# An antibody Fv against photosystem I assembly protein Ycf3

## The starting design and how it sits

The starting design is an antibody Fv whose heavy chain (HC) and light chain (LC) sit across helices and loops of Ycf3, a photosystem I assembly protein from Euphyllophyta. All structures and binding effects are computed estimates, untested by experiment.

Target sequence: MSAQSEGNYAEALQNYYEAMRLEIDPYDRSYILYNIGLIHTSNGEHTKALEYYFRALERNPFLPQAFNNMAVICHYRGEQAIQQGDSEMAEAWFDQAAEYWKQAITLTPGNYIEAQNWLMITRRFE

Starting design: VH: QITLKESGPTLVKPTQTLTLTCTFSGFSLSTFGILVSWIRQPPGKALEWLALIGPVDLKVNNPSLKSRLTVTKDTSKNQVVLTMTNMDPVDTATYYCARSEGLRGFDYWGQGTLVTVSS VL: DIQMTQSPSSLSTSVGDRVTITCRASQGVSNKLAWYQQKPGKAPKLLIYEASNLQSGVASRFSGSGSGTDFTFTISSLQPEDVATYFCQQLYGTPLTFGQGTKLEIK

Structure prediction before any mutation:
Amino acid sequence: MSAQSEGNYAEALQNYYEAMRLEIDPYDRSYILYNIGLIHTSNGEHTKALEYYFRALERNPFLPQAFNNMAVICHYRGEQAIQQGDSEMAEAWFDQAAEYWKQAITLTPGNYIEAQNWLMITRRFE
Amino acid sequence: QITLKESGPTLVKPTQTLTLTCTFSGFSLSTFGILVSWIRQPPGKALEWLALIGPVDLKVNNPSLKSRLTVTKDTSKNQVVLTMTNMDPVDTATYYCARSEGLRGFDYWGQGTLVTVSS
Amino acid sequence: DIQMTQSPSSLSTSVGDRVTITCRASQGVSNKLAWYQQKPGKAPKLLIYEASNLQSGVASRFSGSGSGTDFTFTISSLQPEDVATYFCQQLYGTPLTFGQGTKLEIK
């Protein structure tokens, strides 16, 4: 349900927006943008979440967590496409998930074991 | 045995473009988790990271030099190429290529090549 | 840019002594910090990665500790071959940045 604790989400977002307005350090802004993305992910607003993860990566491209969360969203969309019988769309979303997981794994080898296993099983590594 | 070696001109005139090639063996840039960087050290000064490149088209340049730097790879030749435009005498330095496992640190380095920029 | 400040800038001490070098980051870098040794005319050699992990093939007298902004590098018992310049480096954010170095000499 997208409306879960809407007051809590709105308050958390407002606190982060205020922190971002006051913050001039680019790396703290990257952290704030990433956390706004997390809130949107938790609220099921995946397009907004992806937007904030992209903005966080523009400020600090060394955020494997952002790549991982983007991959998770893409994977979820691929699963939805399977349920809708659209195998071509599902493959496109899974390919995009694979690209983001490869980025996360490259930045932090030895992390994201589930992503590594998924890449091997689906033959999307290279 | 992992090795890297820098090659290219050792003397460059101001305003010219520098092109350096890193040739490596014992690993492949198609292997996830491996990055190659270019790093320079002016005589008697601290190391300065220039750029990195990875297997999934990850390319990151030092922002202070972003418009001057291009890094490319040829995975089949085990090569990474740095191009740096508009060279100036302050760019005189030893240029290294170095390998890392992700962002852990540079575990293998080339011997370095001194590039002098002067008229 | 994340500035890395080392202390001291130079150090002269005796064989067998304990050596301590510190590195401070201008902002938190988690454990994304490495230590290098560089001898004149040579490329740096990685000693410590992720603040405290000893690189394979590196002598056990070298160690590192710390997280966030304050990091310490230690040589437990100085050997003659340890005469070199030592650098810290953060790998948390772009650009990747190095400390200015600590020149270590033997009295």
């Amino acid at each position: 349900m997208s409306a879960q604790s809407e007051g809590n989400y709105a308050e958390a977002l407002q606190n982060y927006y205020e922190a971002m307005r006051l913050e001039i350090d680019p790396y703290d802004r990257s952290y704030i943008l990433y956390n706004i993305g997390l809130i949107h992910t938790s609220n099921g607003e995946h397009t907004k979440a992806l937007e904030y993860y992209f903005r966080a990566l523009e400020r600090n491209p060394f955020l494997p967590q952002a790549f991982n969360n983007m991959a998770v969203i893409c994977h979820y969309r691929g699963e939805q496409a399977i349920q809708q019988g659209d195998s071509e769309m599902a493959e496109a979303w899974f390919d995009q998930a694979a690209e983001y997981w490869k980025q996360a794994i490259t930045l932090t080898p030895g992390n994201y074991i589930e992503a590594q296993n998924w890449l091997m099983i689906t033959r999307r590594f290279e | 045995q992992i090795t890297l070696k820098e090659s290219g001109p050792t003397l460059v005139k101001p305003t010219q473009t520098l092109t350096l090639t890193c040739t490596f063996s014992g690993f492949s840039l198609s292997t996830f988790g491996i990055l190659v960087s270019w790093i320079r050290q002016p005589p008697g000064k601290a190391l300065e990271w220039l750029a990195l490149i990875g297997p999934v088209d990850l390319k990151v340049n030092n922002p202070s030099l972003k418009s001057r730097l291009t890094v490319t790879k040829d995975t089949s030749k085990n090569q990474v190429v740095l191009t740096m435009t508009n060279m100036d005498p302050v760019d005189t330095a030893t240029y290294y290529c170095a390998r890392s496992e992700g962002l852990r640190g540079f575990d293998y380095w080339g011997q370095g090549t001194l590039v002098t920029v002067s008229s | 840019d994340i500035q890395m400040t080392q202390s001291p800038s130079s150090l002269s001490t005796s064989v067998g002594d304990r050596v301590t070098i510190t590195c401070r980051a201008s902002q938190g870098v988690s454990n994304k910090l490495a230590w290098y040794q560089q001898k004149p005319g040579k490329a740096p050699k990685l000693l410590i990665y992720e603040a405290s992990n000893l690189q394979s093939g590196v002598a056990s007298r070298f160690s590192g500790s710390g997280s966030g902004t304050d990091f310490t590098f230690t040589i437990s018992s100085l050997q003659p071959e340890d005469v070199a310049t030592y650098f810290c480096q953060q790998l948390y954010g772009t650009p990747l940045t190095f400390g200015q170095g600590t020149k270590l000499e033997i009295k």

Numbering is sequential along each chain, not by an antibody scheme. Target Phe62, in a loop, is surrounded by HC Leu52, Val60 and Leu103 and LC Thr94 and Leu96. HC Phe32, Leu35, Pro55 and Val56 line the target helix bearing Lys102, Gln103 and Thr106, while LC Ile2 and Gln27 rest against target Tyr27.

## Around target Phe62 and Thr106

Trial 1. Introduced into the starting design, LC Gly93→Leu is a predicted setback for binding. This CDR-L3 glycine only grazes target Tyr27, Asn60 and Phe62, and with leucine the complex has no reliable modeled arrangement. A large side chain may not fit here.

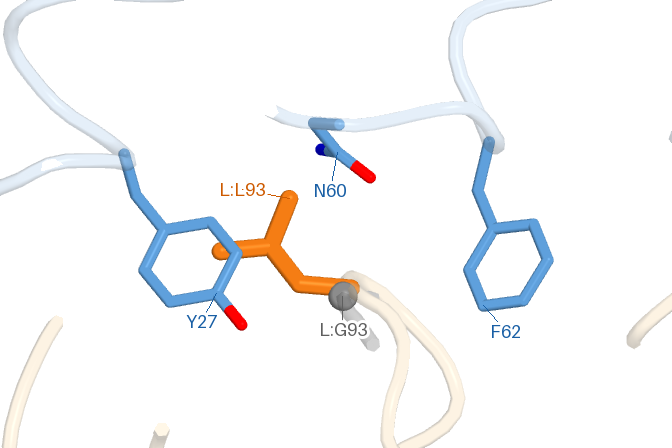
LC Gly93→Leu laid onto the earlier pose, with the old residue gray, the new one orange, and target Tyr27, Asn60 and Phe62 blue. Only one of the repeated predictions is pictured each time, with dashes for its possible hydrogen bonds; the text goes by what most predictions agree on, which may be fewer bonds.

Trial 2. The binder with HC Gly33→Ser is a weaker predicted hit than the running best, still the starting design. The CDR-H1 glycine lies lightly against target Ile105, Thr106 and Pro109, and serine leaves the binder's placement uncertain. The loop may need glycine's small size or backbone freedom.

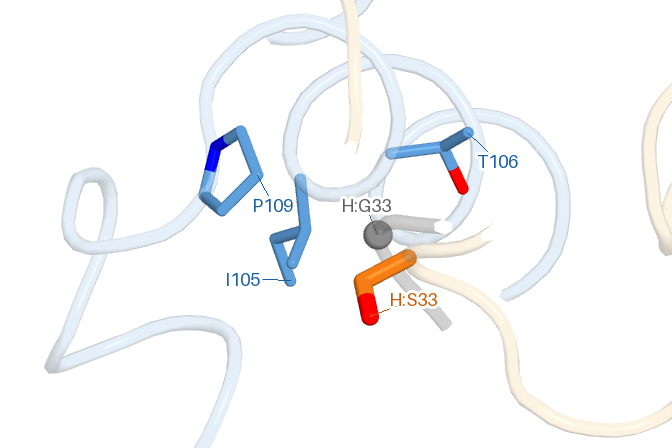
HC Gly33→Ser beside target Ile105, Thr106 and Pro109.

Trial 3. With LC Leu96→Phe, the binder is expected to bind the target less avidly. The CDR-L3 leucine presses against target Phe62, whereas the variant finds no convincing fit. Aromatic rings can pair well, but a rigid ring probably crowds this already enclosed spot.

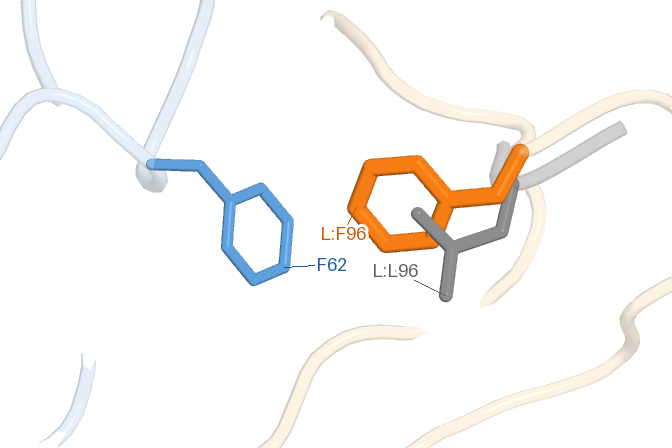
LC Leu96→Phe beside target Phe62.

Trial 4. Bearing the HC Leu103→Asp mutation, the binder is predicted to bind less strongly. This CDR-H3 leucine nestles against target Phe62 and Leu107, with a main-chain hydrogen bond to the latter's backbone. Aspartate yields no dependable pose, plausibly because burying a charge among nonpolar side chains is costly.

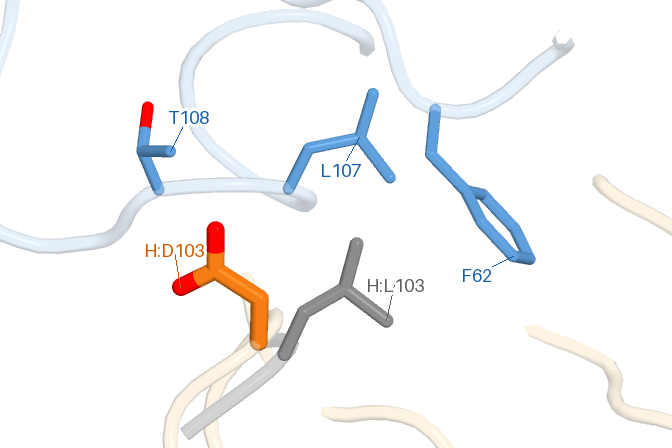
HC Leu103→Asp laid onto the earlier pose, with target Phe62, Leu107 and Thr108.

## The HC loops along the target helix

Trial 5. HC Phe32→Leu greatly improves predicted affinity for the target. In CDR-H1, phenylalanine contacts target Lys102, Phe125 and Glu126. Leucine keeps the first two and trades Glu126 for Ile105 on the target helix. The smaller aliphatic side chain seems to settle better against this nonpolar patch, and the variant becomes the running best.

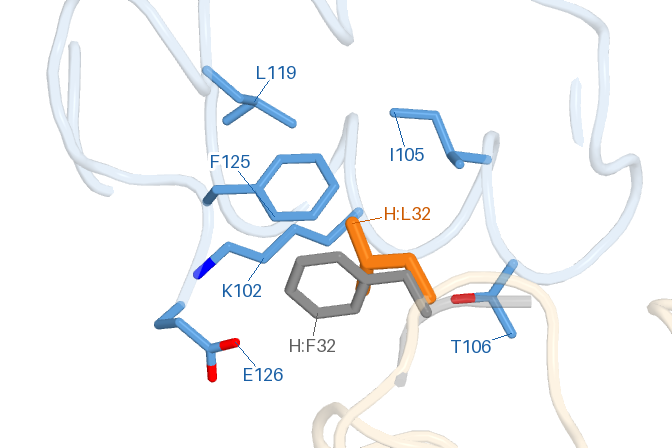
HC Phe32→Leu among target Lys102, Ile105, Phe125 and Glu126.

Trial 6. Introduced into this binder, HC Leu103→Phe is a large setback for computed binding. Leucine's fit against target Phe62 and Leu107 gives way to an unsettled complex. Hydrophobicity alone appears insufficient, and a broad ring may keep the two backbones from meeting.

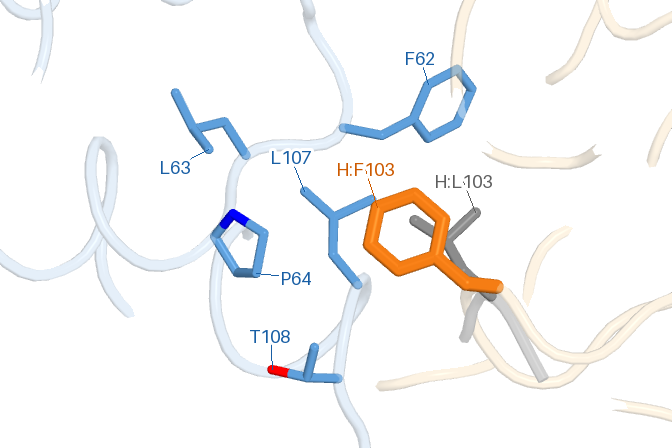
HC Leu103→Phe near target Phe62, Pro64 and Leu107.

Trial 7. The binder with HC Arg104→Val is modeled as a weaker hit than the running best. The CDR-H3 arginine merely brushes target Pro109, and valine makes no consistent contact with the target. So small a change in contacts does not explain the loss. Arginine stays.

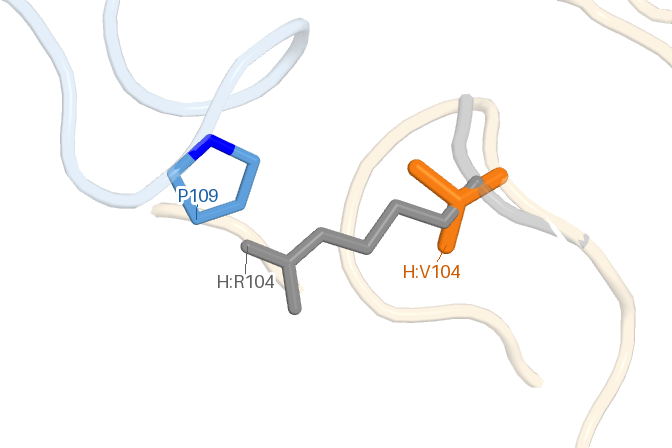
HC Arg104→Val beside target Pro109.

Trial 8. With HC Gly33→Asp, the binder is expected to bind far less avidly. In the running best, the glycine backbone hydrogen-bonds to target Thr106, while the aspartate variant cannot be placed reliably. Together with the serine result, this suggests an approach too close for a side chain, especially a charged one.

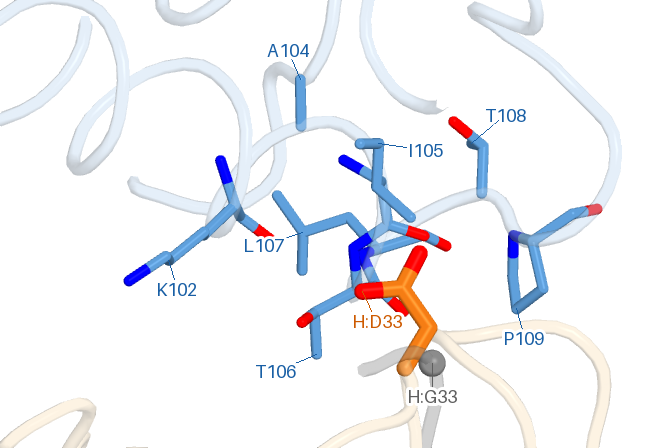
HC Gly33→Asp laid onto the earlier pose, with target Lys102, Ile105, Thr106 and Pro109.

Trial 9. Bearing HC Val56→Ser, the binder is predicted to bind more strongly and becomes the running best. The CDR-H2 valine leans on target Lys102 and Gln103. Serine keeps the lysine contact and hydrogen-bonds to target Glu99. Nearby, HC Leu58 gains packing against target Thr106 and Leu107, although HC Asp57 comes close to the like charge of target Glu99. A hydroxyl plausibly suits this polar stretch of helix, and the neighboring packing may contribute.

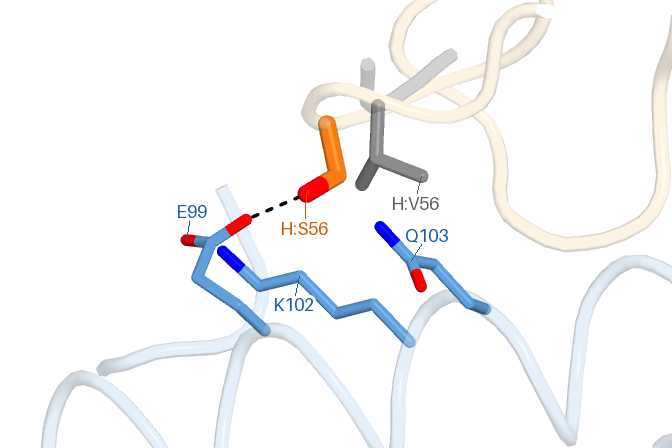
HC Val56→Ser beside target Glu99, Lys102 and Gln103.

## CDR-L3 and CDR-H3 at the target's Phe62 loop

Trial 10. LC Tyr92→Phe leaves predicted affinity about as it is. Either ring lies against target Tyr27, and either backbone hydrogen-bonds to target Asn60. The tyrosine hydroxyl therefore looks dispensable, but the mutation is not carried forward.

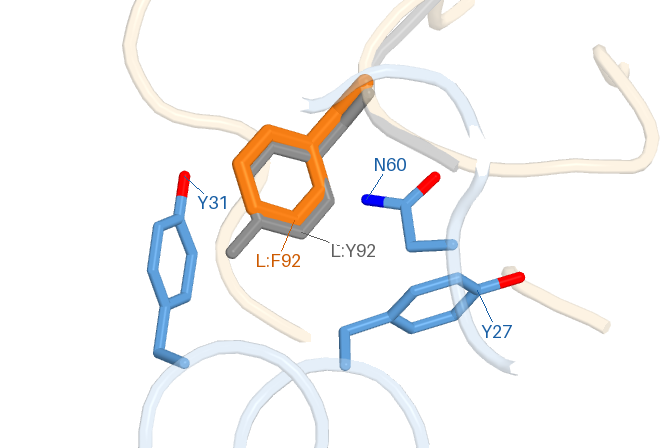
LC Tyr92→Phe beside target Tyr27, Tyr31 and Asn60.

Trial 11. Introduced into the running best, LC Gly93→Ala is a neutral change for modeled binding. Alanine still skims target Asn60 and Phe62, though no longer Tyr27. Elsewhere, HC Trp49 meets target Phe62 and the LC Thr94 backbone hydrogen-bonds to target Asn60, while HC Ser56 loses touch with target Lys102. There seems to be room for a methyl group, if not for leucine. Glycine stays.

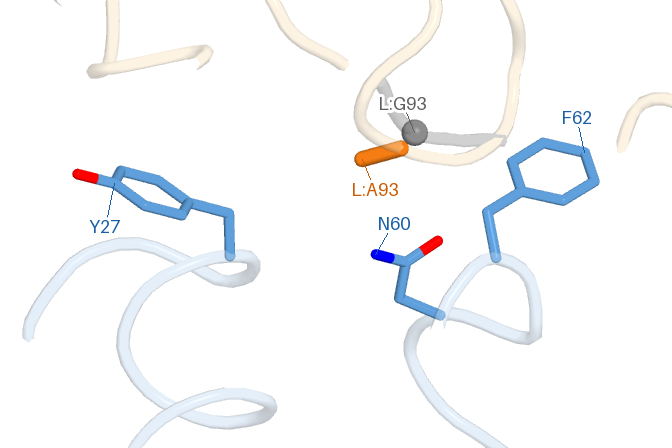
LC Gly93→Ala beside target Tyr27, Asn60 and Phe62.

Trial 12. The binder with HC Leu103→Met + LC Thr94→Ser is a stronger predicted hit than the running best, and both mutations are carried forward. Methionine retains leucine's contacts with target Phe62 and Leu107, including the bond between backbones. Serine, like threonine, touches target Pro61 and Phe62 and hydrogen-bonds through its backbone to target Tyr27. The unchanged contacts do not explain the gain. Unbranched side chains may fit more easily, but neither mutation can be credited alone.

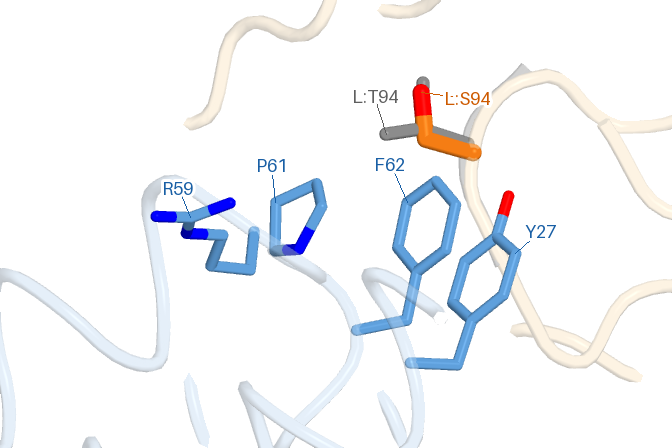
LC Thr94→Ser among target Tyr27, Arg59, Pro61 and Phe62.

## The helix face and the interface rim

Trial 13. With HC Leu32→Tyr, the binder is expected to bind less avidly. Leucine now rests on target Lys102 and Ile105, whereas tyrosine contacts target Lys102 and Phe125. Both aromatic residues tried here miss Ile105 and fare worse than leucine, which supports the inference that reaching this target residue matters.

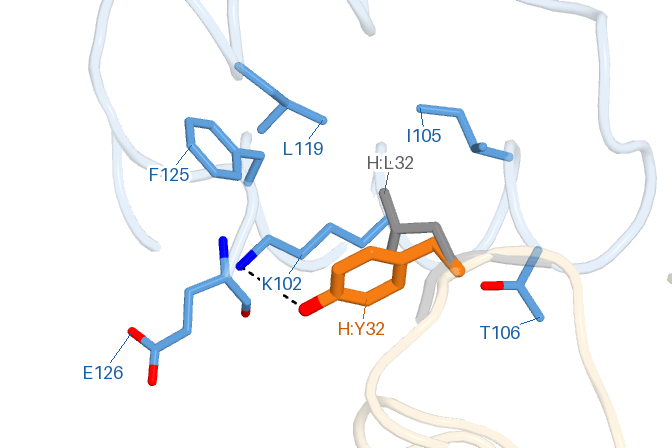
HC Leu32→Tyr among target Lys102, Ile105, Phe125 and Glu126.

Trial 14. Bearing LC Ser94→Arg, the binder has roughly unchanged computed binding strength. Arginine preserves the packing with target Pro61 and Phe62, but the hydrogen bond to target Tyr27 is replaced by one to the backbone of target Glu58. The exchange may simply balance out, and serine stays.

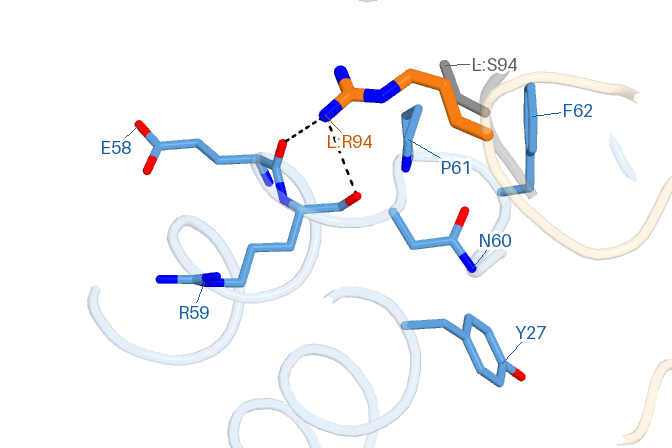
LC Ser94→Arg among target Tyr27, Glu58, Pro61 and Phe62.

Trial 15. HC Ser30→Arg leaves predicted affinity essentially as it is. The CDR-H1 serine scarcely reaches target Glu126, while arginine lies against it and forms a salt bridge. An ion pair at the end of the target chain is probably exposed and mobile, so it may repay little beyond the cost of ordering it. The mutation is not kept.

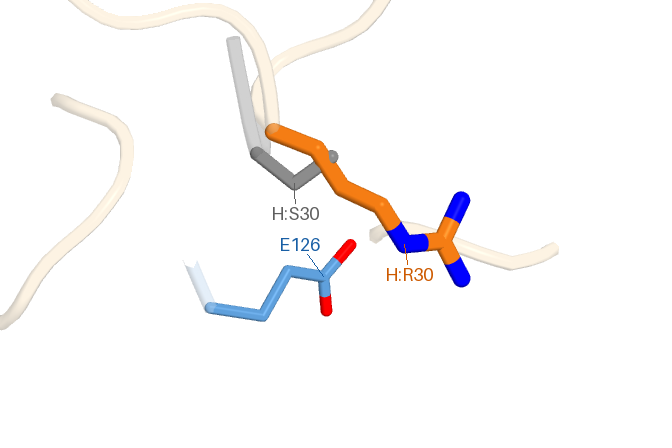
HC Ser30→Arg beside target Glu126.

Trial 16. Introduced into this binder, HC Ser56→Thr is predicted to be a neutral change, so serine stays. Threonine loses the hydrogen bond to target Glu99 and contacts target Lys102 and Gln103, as valine does. That bond thus seems nonessential, and the advantage over valine may lie in polarity more generally.

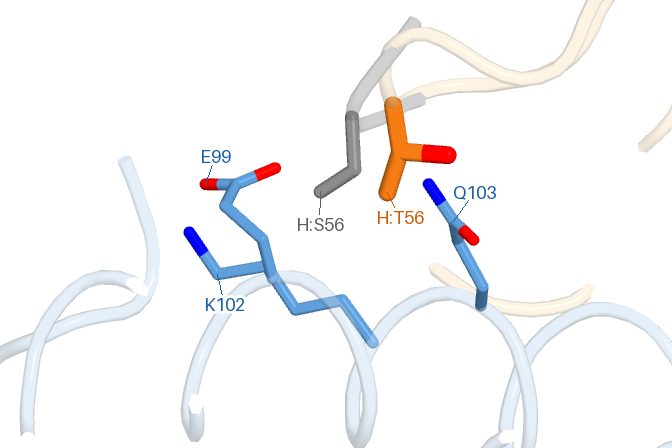
HC Ser56→Thr beside target Glu99, Lys102 and Gln103.

## The whole interface

The overall best is the design from trial 12, carrying HC Phe32→Leu + HC Val56→Ser + HC Leu103→Met + LC Thr94→Ser. It is predicted to bind far better than the start, and its interface is modeled with confidence.

Final design: VH: QITLKESGPTLVKPTQTLTLTCTFSGFSLSTLGILVSWIRQPPGKALEWLALIGPSDLKVNNPSLKSRLTVTKDTSKNQVVLTMTNMDPVDTATYYCARSEGMRGFDYWGQGTLVTVSS VL: DIQMTQSPSSLSTSVGDRVTITCRASQGVSNKLAWYQQKPGKAPKLLIYEASNLQSGVASRFSGSGSGTDFTFTISSLQPEDVATYFCQQLYGSPLTFGQGTKLEIK

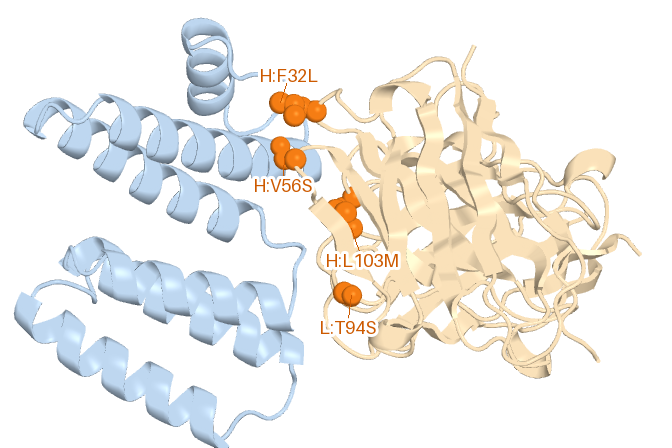
The final complex, with the target pale blue, the binder pale orange, and side chains that differ from the start as orange spheres.

The predictions favor a closely fitted, largely aliphatic cradle for target Phe62, built from HC Leu52, Val60 and Met103 and LC Leu96. Methionine at HC 103 is favored together with serine at LC 94. Along the target helix, they favor leucine at HC 32 to reach target Ile105, glycine at HC 33 against target Thr106, and a small hydroxyl-bearing residue at HC 56, supported by packing from HC Leu35, Pro55 and Leu58. Backbone hydrogen bonds from HC 33 and 103 and LC 92 and 94 tie the loops to the target. LC 93 does best as glycine or alanine, and arginine is preferred to valine at HC 104.

The predictions disfavor aromatic rings at HC 32, HC 103 and LC 96, aspartate at HC 103, serine or aspartate at HC 33, and leucine at LC 93. New polar contacts from arginine at HC 30 or LC 94 bring no clear computed gain.